Side-chain swaps in an antibody Fv against the LytTR domain of VPA0021

The starting design is an antibody Fv modelled against the HTH LytTR-type domain of VPA0021, an uncharacterized response regulatory protein from Vibrio parahaemolyticus. Every structure and binding effect here is a computer prediction, not a measurement.

Target sequence: IKATQGDDIHLIATSDVLYFKAEEKYVSVYAQQGKGEVQEYLIRTSLKELIGQLNPEQFWQVHRSSVVQVSKISKVNKDFAGRMFVYVGETKLPVSRASQSLFKGM

Starting design: VH: QVQLVQSGAEVKKPGASVKVSCKASGYNFRTRAINWMRQAPGQGLEWMGWILAKKDALTYADKFQGRVTFTLDTSISTAYMELSRLRSDDTAVYYCARNSPDEYSKRLDKWGQGTLVTVSS VL: DVVMTQSPLSLPVTLGQPASISCRSSQSLEDSYGDNQLHWYLQKPGQSPQLLIYLASNRHWGVPDRFSGSGSGTDFTLKISRVEAEDVGVYYCMQSVQAPYTFGQGTKLEIK

This is the structural model for those sequences.
């Protein structure tokens, strides 16, 4: 995946990606090599276009603005109000109600 | 590499103003709030507020309301804190720090190196 | 304002021995999602603060596993299982459940 950080272009292995987050005019990429510091990059694309290029067995859209690499999820929980969250690296991300069925039977 | 690099030390007289800069690199400046704290010599940490470009929003701690102004220049990824009507008890090291990306935690995962502001007559 | 109270304020420790720091808040730090908005920072001599523990019990990236956090509601503890020379500095707890965000007074850890 080609992404930018400042003026530099970086090639990011999909296996290093923790999650993608949609912003106003771009997608943020959060990636981690090994147990190093999480790095932030951006891609000038839509989340919809990006999802079309990703392996759907490896990457799930958990929210209208968030796509996570399933193998990088460390914890999934649901509170008493029925709100579901996934934990990827040090980040807590909400799971939309429409997407909660992705975790059914887990 | 993520960095927050602050402007250099300043010496001011009572009644003056000071403007401290905090230049961010290595991450998406617009999506992470910048918080400002200060630490008087030999004392603990005091939160002054935060500013966030993405939501065009800010908060000042009540103690500083009316004397502090936070601004941003997103074109150079820089946050500014201006404190006016300085007194000797405003002498402190001023820090900027960014929020984590986690919308549910308000933790400060990267701090600038600090800027000493000395207010003396 | 939420008042944060640390004890002890001064903590001399022998190398290799455990250390424990208490942080108490004037009101519950539990947010509406059930998370305790309590974070621990270390300020080493001559340095800016660095994040150690977030949401009461989670180690920040790069923090050694000899550091652990526990507690909920109004009572929180930071523990160091075996103090090393690099652990010297001032430890602060911070609440972020409501503005103004507030810090404890600090606990100065020294090697005796």
């Amino acid at each position: 995946i080609k992404a930018t950080q400042g003026d530099d272009i970086h090639l990011i292995a999909t296996s290093d990606v923790l999650y993608f987050k949609a912003e106003e005019k771009y997608v943020s990429v959060y990636a981690q090599q090994g147990k190093g510091e999480v790095q932030e990059y951006l891609i000038r694309t839509s989340l919809k276009e990006l999802i079309g290029q990703l392996n759907p067995e490896q990457f799930w859209q958990v929210h209208r603005s968030s796509v996570v690499q399933v193998s990088k999820i460390s914890k999934v929980n649901k509170d008493f109000a029925g709100r579901m969250f996934v934990y990827v690296g040090e980040t807590k991300l909400p799971v939309s109600r429409a997407s909660q069925s992705l975790f059914k039977g887990m | 590499q993520v960095q927050l690099v602050q402007s250099g030390a300043e010496v001011k007289k009572p009644g003056a103003s000071v403007k401290v800069s905090c230049k961010a690199s290595g991450y998406n400046f617009r999506t992470r709030a910048i918080n400002w704290m200060r630490q008087a010599p030999g004392q603990g940490l005091e939160w002054m507020g935060w500013i966030l470009a993405k939501k065009d929003a800010l908060t000042y701690a009540d103690k500083f309301q009316g004397r502090v102004t936070f601004t941003l220049d997103t074109s150079i990824s820089t946050a500014y804190m201006e404190l006016s009507r300085l007194r000797s008890d405003d002498t402190a090291v001023y820090y900027c720090a960014r929020n984590s990306p986690d919308e549910y935690s308000k933790r400060l995962d990267k701090w600038g190196q600090g800027t000493l502001v000395t207010v003396s007559s | 304002d939420v008042v944060m109270t640390q004890s002890p304020l001064s903590l001399p420790v022998t190398l290799g021995q455990p250390a424990s720091i208490s942080c108490r808040s004037s009101q519950s730090l539990e947010d509406s999602y059930g998370d305790n908005q309590l974070h621990w920072y270390l300020q080493k001599p001559g340095q800016s603060p660095q994040l150690l523990i977030y949401l009461a019990s989670n180690r920040h990236w790069g923090v050694p596993d000899r550091f652990s956090g526990s507690g909920s509601g109004t009572d929180f503890t930071l523990k160091i299982s075996r103090v090393e020379a690099e652990d010297v500095g001032v430890y602060y707890c911070m609440q972020s459940v409501q503005a103004p965000y507030t810090f404890g007074q600090g606990t100065k850890l020294e090697i005796k």

Numbering is sequential along each chain. Binder residues carry the label VH or VL, and unlabelled residues belong to the target.

The Fv sits mainly on the target's strands. VH Arg32 and VH Arg98 form salt bridges with Glu40, and VH Lys54 pairs with Glu23. VH Asp102, VH Tyr104 and VL Asp35 gather around Lys92, while VL Trp61 lies against the loop at Gly36 and Glu37. Each round alters the best design so far, called the parent, and is judged against it.

Round 1. VL Ser32 hydrogen-bonds to Arg83 through its backbone. By your best estimate, does VL S32K strengthen, weaken or preserve binding?

Result: It strengthens binding slightly, by this prediction, and the variant becomes the parent. VL Lys32 makes the same backbone bond and nothing new, so the contacts do not explain the gain.

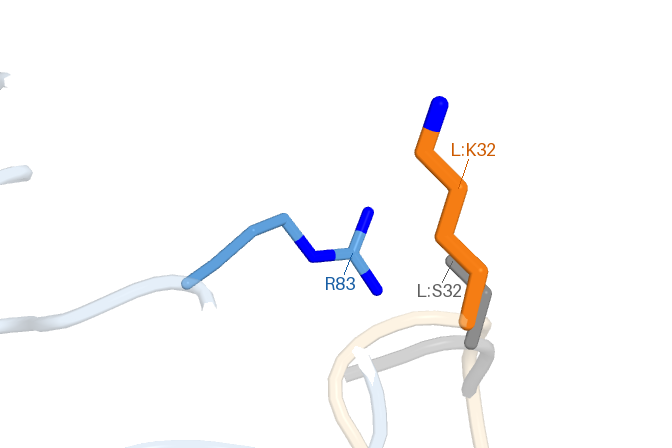
VL S32K beside Arg83, with the old side chain gray, the new one orange and the target blue. Only one of the repeated predictions is pictured each time, with dashes for its possible hydrogen bonds; a bond that most other predictions lack is treated as absent in the text.

Round 2. VL Ala99, in CDR-L3, has no lasting contact with the target. Does the VL A99E variant hold on as well as before?

Result: Yes, about as well in the model, and the parent stays. VL Glu99 does not engage the target either, which probably explains the indifference, although VL Trp61 picks up packing against Lys35.

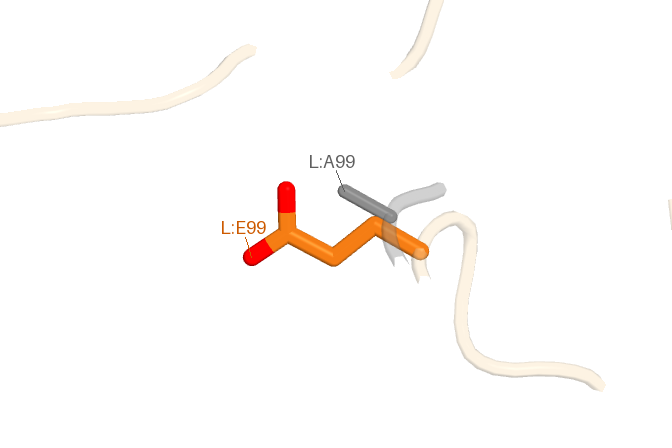
VL A99E, with no target residue near enough to draw.

Round 3. VL Glu30, in CDR-L1, also lacks a regular partner on the target. True or false: VL E30L would boost predicted affinity.

Result: False; computed affinity stays about level, and the swap is dropped. VL Leu30 finds no partner either. Elsewhere, VL Asp35 gains a hydrogen bond to Tyr87 and VH Tyr104 loses touch with Pro94, to little apparent net effect.

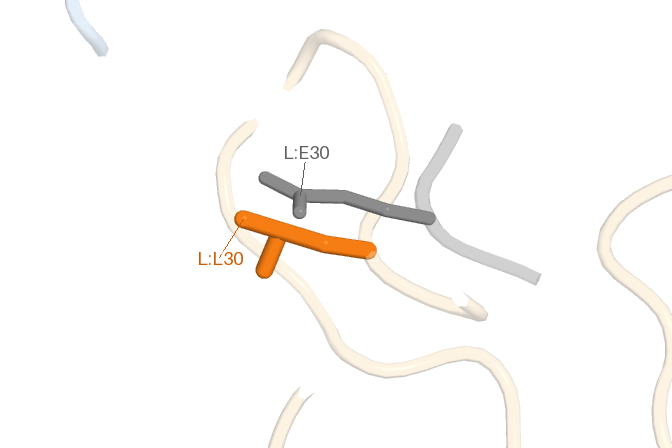
VL E30L, with no target residue within drawing range.

Round 4. The ring of VL Tyr33 rests against Arg83 and Phe85. What does VL Y33N do to binding?

Result: It slightly impairs predicted binding, so the parent stands. VL Asn33 hydrogen-bonds to Arg83 but gives up the packing on both residues. A small amide probably cannot replace a broad ring against flat guanidinium and phenyl groups.

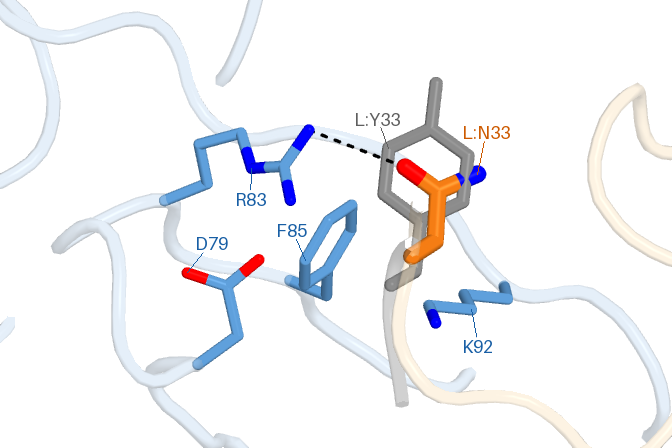
VL Y33N among Asp79, Arg83, Phe85 and Lys92.

Round 5. VH Thr31 touches Glu23, the VL Lys32 backbone bonds to Arg83, and VL His60 hydrogen-bonds to Glu90. Would you expect VH T31I + VL K32Y + VL H60R to strengthen, weaken or preserve binding?

Result: The trio weakens binding, by this estimate, and is discarded. VH Ile31 leaves Glu23 and only grazes Ser28 and Tyr30. VL Tyr32 adds packing and a hydrogen bond at Arg83, and VL Arg60 trades Glu90 for a salt bridge with Glu37. This round alone cannot assign the loss to any one swap.

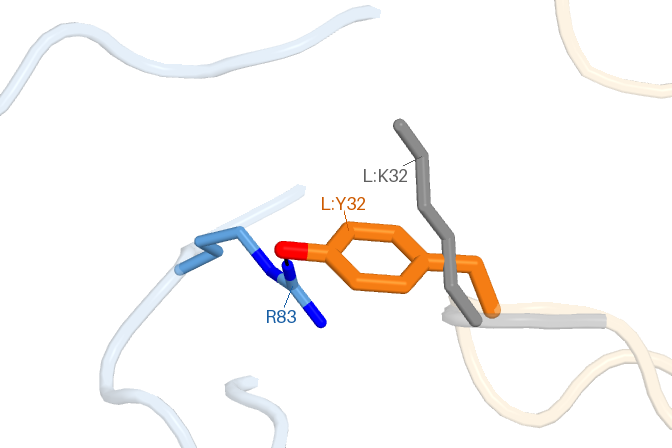
VL K32Y, one of this round's swaps, beside Arg83.

Round 6. VL Trp61 lies against Gly36 and Glu37, hydrogen-bonds to the backbone of Lys35 and Gly36, and bonds to Glu90 through its own backbone. Does the VL W61Y variant hold on as well as before?

Result: No, it is predicted to hold slightly less well, and the tryptophan stays. VL Tyr61 bonds to Glu90 and settles against Gln32, Val38, Gly89 and Glu90. These contacts seem not quite to repay letting go of the loop from Lys35 to Glu37.

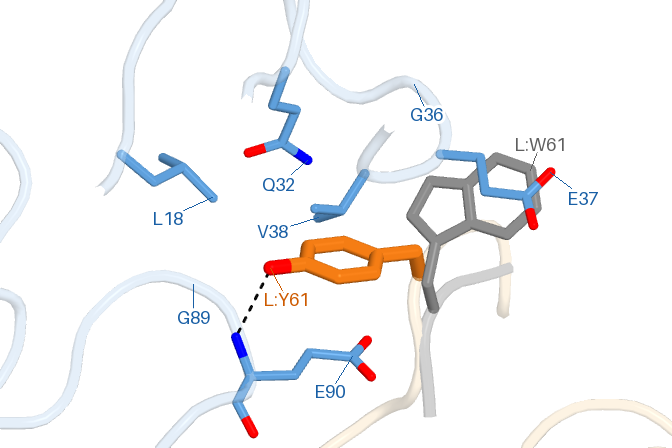
VL W61Y with nearby residues including Gln32, Gly36, Glu37, Val38 and Glu90.

Round 7. VL Lys32 still meets Arg83 through its backbone. True or false: VL K32Y alone would boost predicted affinity.

Result: False; computed affinity goes down, and the parent is kept. VL Tyr32 loses the backbone bond and merely brushes Arg83. VL Tyr33 also comes off Arg83, and VH Asp102 stops packing against Thr91 and Lys92. The bulky ring may unsettle this patch, and could have contributed to the loss in round 5 despite its closer contact there.

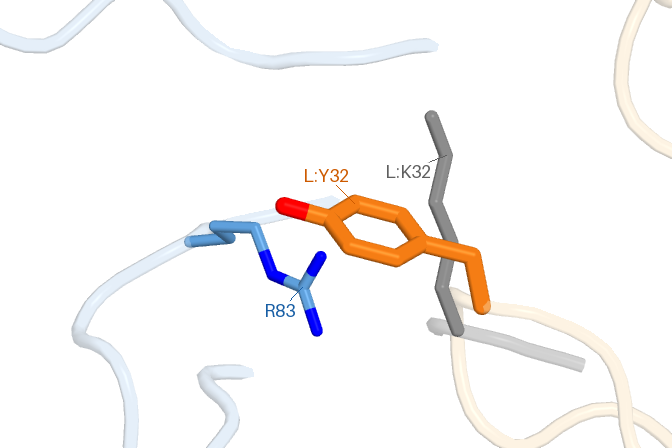
VL K32Y next to Arg83.

Round 8. VH Pro101, in CDR-H3, leans on Tyr30. Can you explain what VH P101E does to binding?

Result: It slightly enhances modelled binding and is carried forward. VH Glu101 still touches Tyr30, packs against and hydrogen-bonds to Tyr19, and forms a salt bridge with Lys21, as VH Glu103 now does too. Placing negative charge by that lysine is the likely benefit.

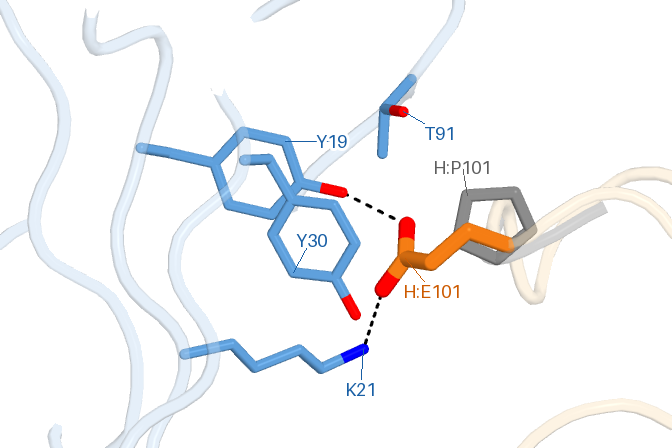
VH P101E with Tyr19, Lys21, Tyr30 and Thr91.

Round 9. VH Arg32 pairs with Glu40, VH Glu101 engages Tyr19, Lys21 and Tyr30, and VH Leu108 has no stable target contact. By your estimate, does VH R32K + VH E101P + VH L108F strengthen, weaken or preserve binding?

Result: It strengthens binding, by this prediction, and all three swaps enter the parent. VH Lys32 keeps the Glu40 bridge and adds a hydrogen bond to Tyr30. VH Pro101 again touches only Tyr30, and VH Phe108 makes no lasting target contact. VH Lys110 gains a bridge to Glu37, while those from VH Arg98 to Glu40 and VH Arg107 to Glu90 disappear. Lysine may fit better between Tyr30 and Glu40, but no swap can be credited separately.

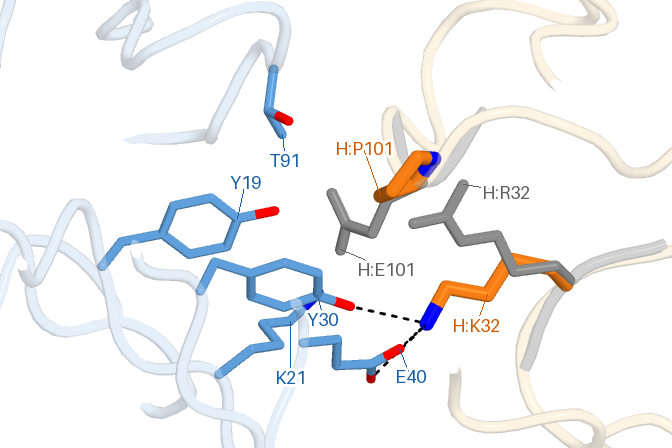
VH E101P and VH R32K with Tyr19, Lys21, Tyr30, Glu40 and Thr91.

Round 10. VL Trp61 retains its contacts with Lys35, Gly36, Glu37 and Glu90. Does the VL W61K variant hold on as well as before?

Result: No, its predicted hold is far weaker, and it is rejected. VL Lys61 keeps the packing and the Glu90 bond but loses the hydrogen bonds to the loop backbone, and VL Lys32 loses its bond to Arg83. Since tyrosine costs much less, this site probably values an aromatic ring over positive charge, despite the nearby glutamates.

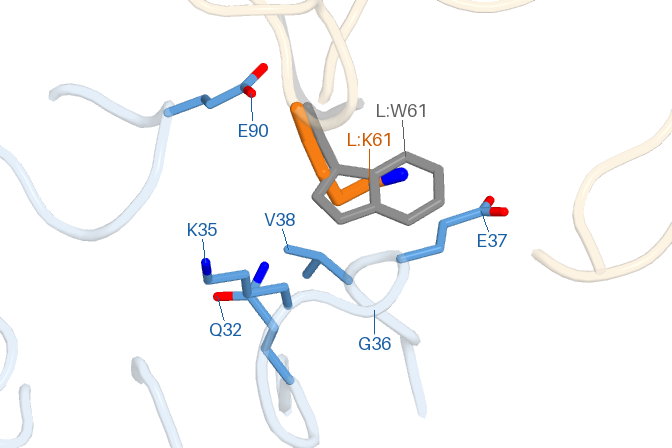
VL W61K among Gln32, Lys35, Gly36, Glu37, Val38 and Glu90.

Round 11. VH Asn28 packs against and hydrogen-bonds to Tyr26, and its backbone bonds to Glu40. True or false: VH N28L would boost predicted affinity.

Result: False; modelled affinity stays roughly level, and the parent remains. VH Leu28 rests against Glu23 and Leu42 instead, and VH Tyr27 closes on Glu40. New packing may offset the lost hydrogen bonds.

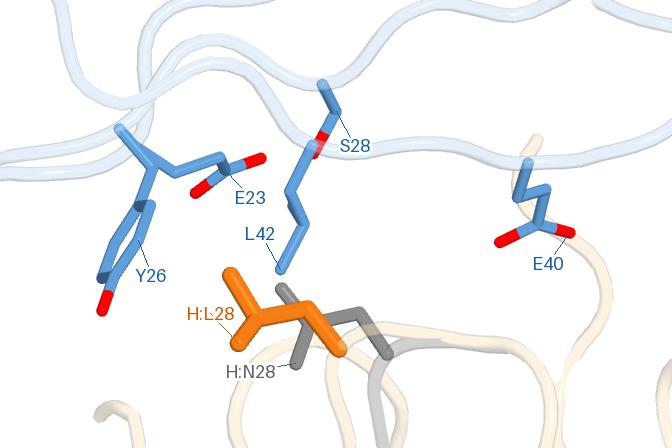
VH N28L with Glu23, Tyr26, Ser28, Glu40 and Leu42.

Round 12. VL His60 lies against Glu90 and hydrogen-bonds to it. What does VL H60R alone do to binding?

Result: It leaves predicted binding essentially unchanged and is not adopted. VL Arg60 forms salt bridges with Glu37 and Glu90, while VH Asp102 loses its bond to the Lys92 backbone. That loss, or the cost of stripping water from charged groups, may cancel the benefit.

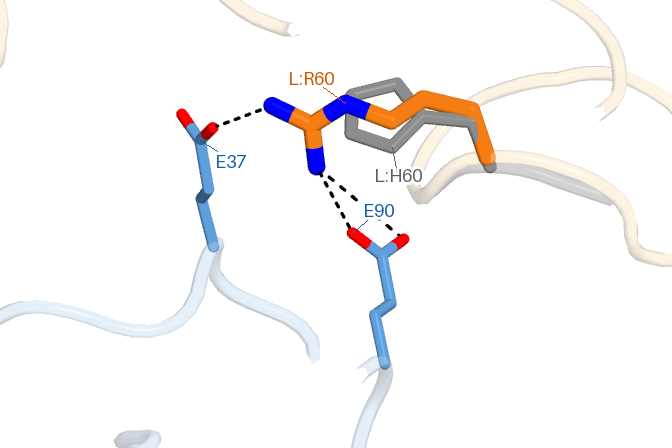
VL H60R with Glu37 and Glu90.

Round 13. VH Lys32 links Tyr30 and Glu40, and VL Lys32 bonds to Arg83. VH Asp102 sits against Thr91 and Lys92, bonding to the latter's backbone. Do you estimate that VH K32R + VH D102Y + VL K32Y strengthens, weakens or preserves binding?

Result: It weakens binding greatly, by this estimate, and the parent stays. The modelled placement is too uncertain for contacts to be read. VL K32Y is unfavorable alone in round 7 and may contribute, but each swap's share is unknown.

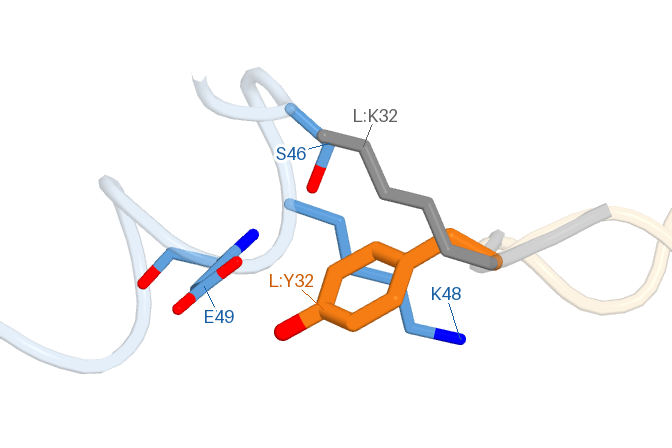
VL K32Y, with the old binder overlaid on the new pose and Ser46, Lys48 and Glu49 drawn.

Round 14. VH Lys32 contacts Tyr30 and Glu40, VH Ser100 has no consistent target partner, and the VL Lys32 backbone bonds to Arg83. Does the VH K32R + VH S100A + VL K32S variant hold on as well as before?

Result: No, it holds less well in the model and is set aside. VH Arg32 keeps Glu40 but loses Tyr30, and VH Asn28 loses its bond to Glu40. VH Ala100 remains unengaged, and VL Ser32 keeps the backbone bond. The decline fits a preference for lysine at both reverted positions, though it isolates neither.

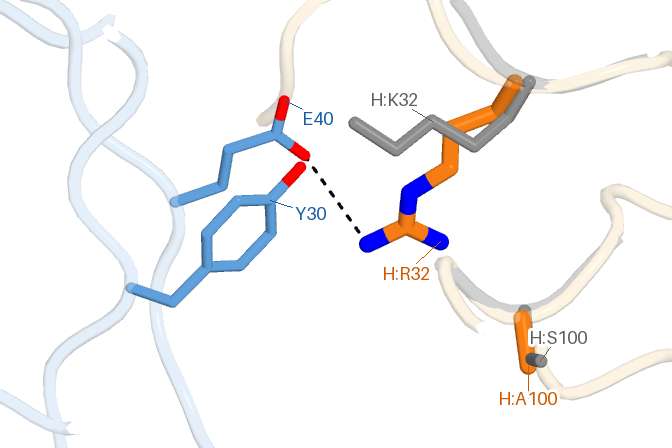
VH K32R and VH S100A with Tyr30 and Glu40.

Round 15. In the parent, VH Tyr27 only skims Glu40. True or false: VH Y27R would boost predicted affinity.

Result: False; computed affinity falls steeply, and the swap is dropped. VH Arg27 reaches Leu42 and the Gly6 backbone, but VH Lys32 loses Tyr30 and Glu40, and VH Asn28 loses Glu40. The tyrosine probably supports the shape of CDR-H1, positioning its neighbors while making little contact itself.

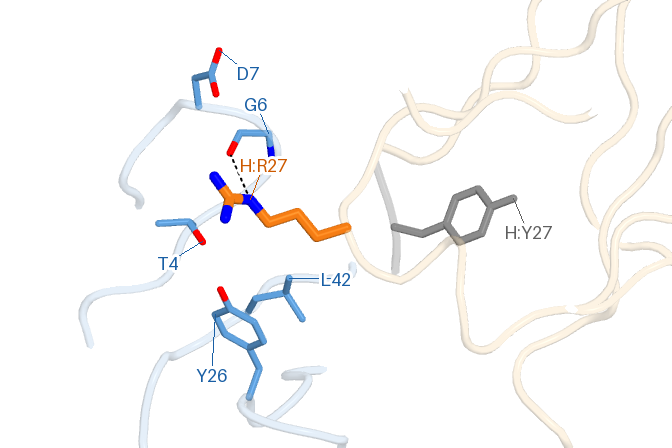
VH Y27R, with the old binder overlaid on the new pose and Thr4, Gly6, Asp7, Tyr26 and Leu42 drawn.

The best design overall comes from round 9 and differs from the start by VH R32K + VH L108F + VL S32K. It is predicted to bind far better than the starting design, and its interface is modelled with confidence.

Final design: VH: QVQLVQSGAEVKKPGASVKVSCKASGYNFRTKAINWMRQAPGQGLEWMGWILAKKDALTYADKFQGRVTFTLDTSISTAYMELSRLRSDDTAVYYCARNSPDEYSKRFDKWGQGTLVTVSS VL: DVVMTQSPLSLPVTLGQPASISCRSSQSLEDKYGDNQLHWYLQKPGQSPQLLIYLASNRHWGVPDRFSGSGSGTDFTLKISRVEAEDVGVYYCMQSVQAPYTFGQGTKLEIK

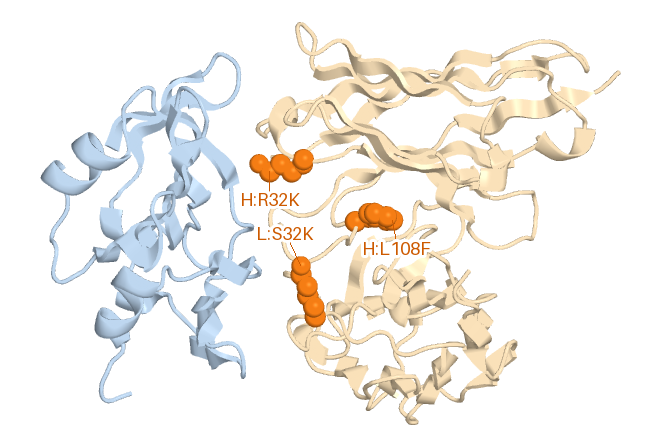
The final complex, with the target pale blue, the binder pale orange and side chains that differ from the start as orange spheres.

The predictions favor a binder that combines aromatic packing with well-placed charges. They prefer tryptophan at VL 61 against the Lys35 to Glu37 loop, and tyrosine at VL 33 over Arg83 and Phe85. Lysine is slightly preferred to serine at VL 32. Lysine at VH 32, spanning Tyr30 and Glu40, and phenylalanine at VH 108 are supported only in combination with other swaps. An acid near Lys21, at VH 101 or VH 103, also appears useful. VH Asp102, VH Tyr104 and VL Asp35 carry the contacts around Lys92, and VH Lys54 and VH Lys110 meet Glu23 and Glu37, though none is tested alone.

The predictions disfavor tyrosine at VL 32 and, most strongly among single swaps, trading the ring of VL Trp61 or VH Tyr27 for a flexible, positively charged side chain. They show no clear reward for extra salt bridges at VL 60, or for the swaps at VL 30 and VL 99, which do not engage the target.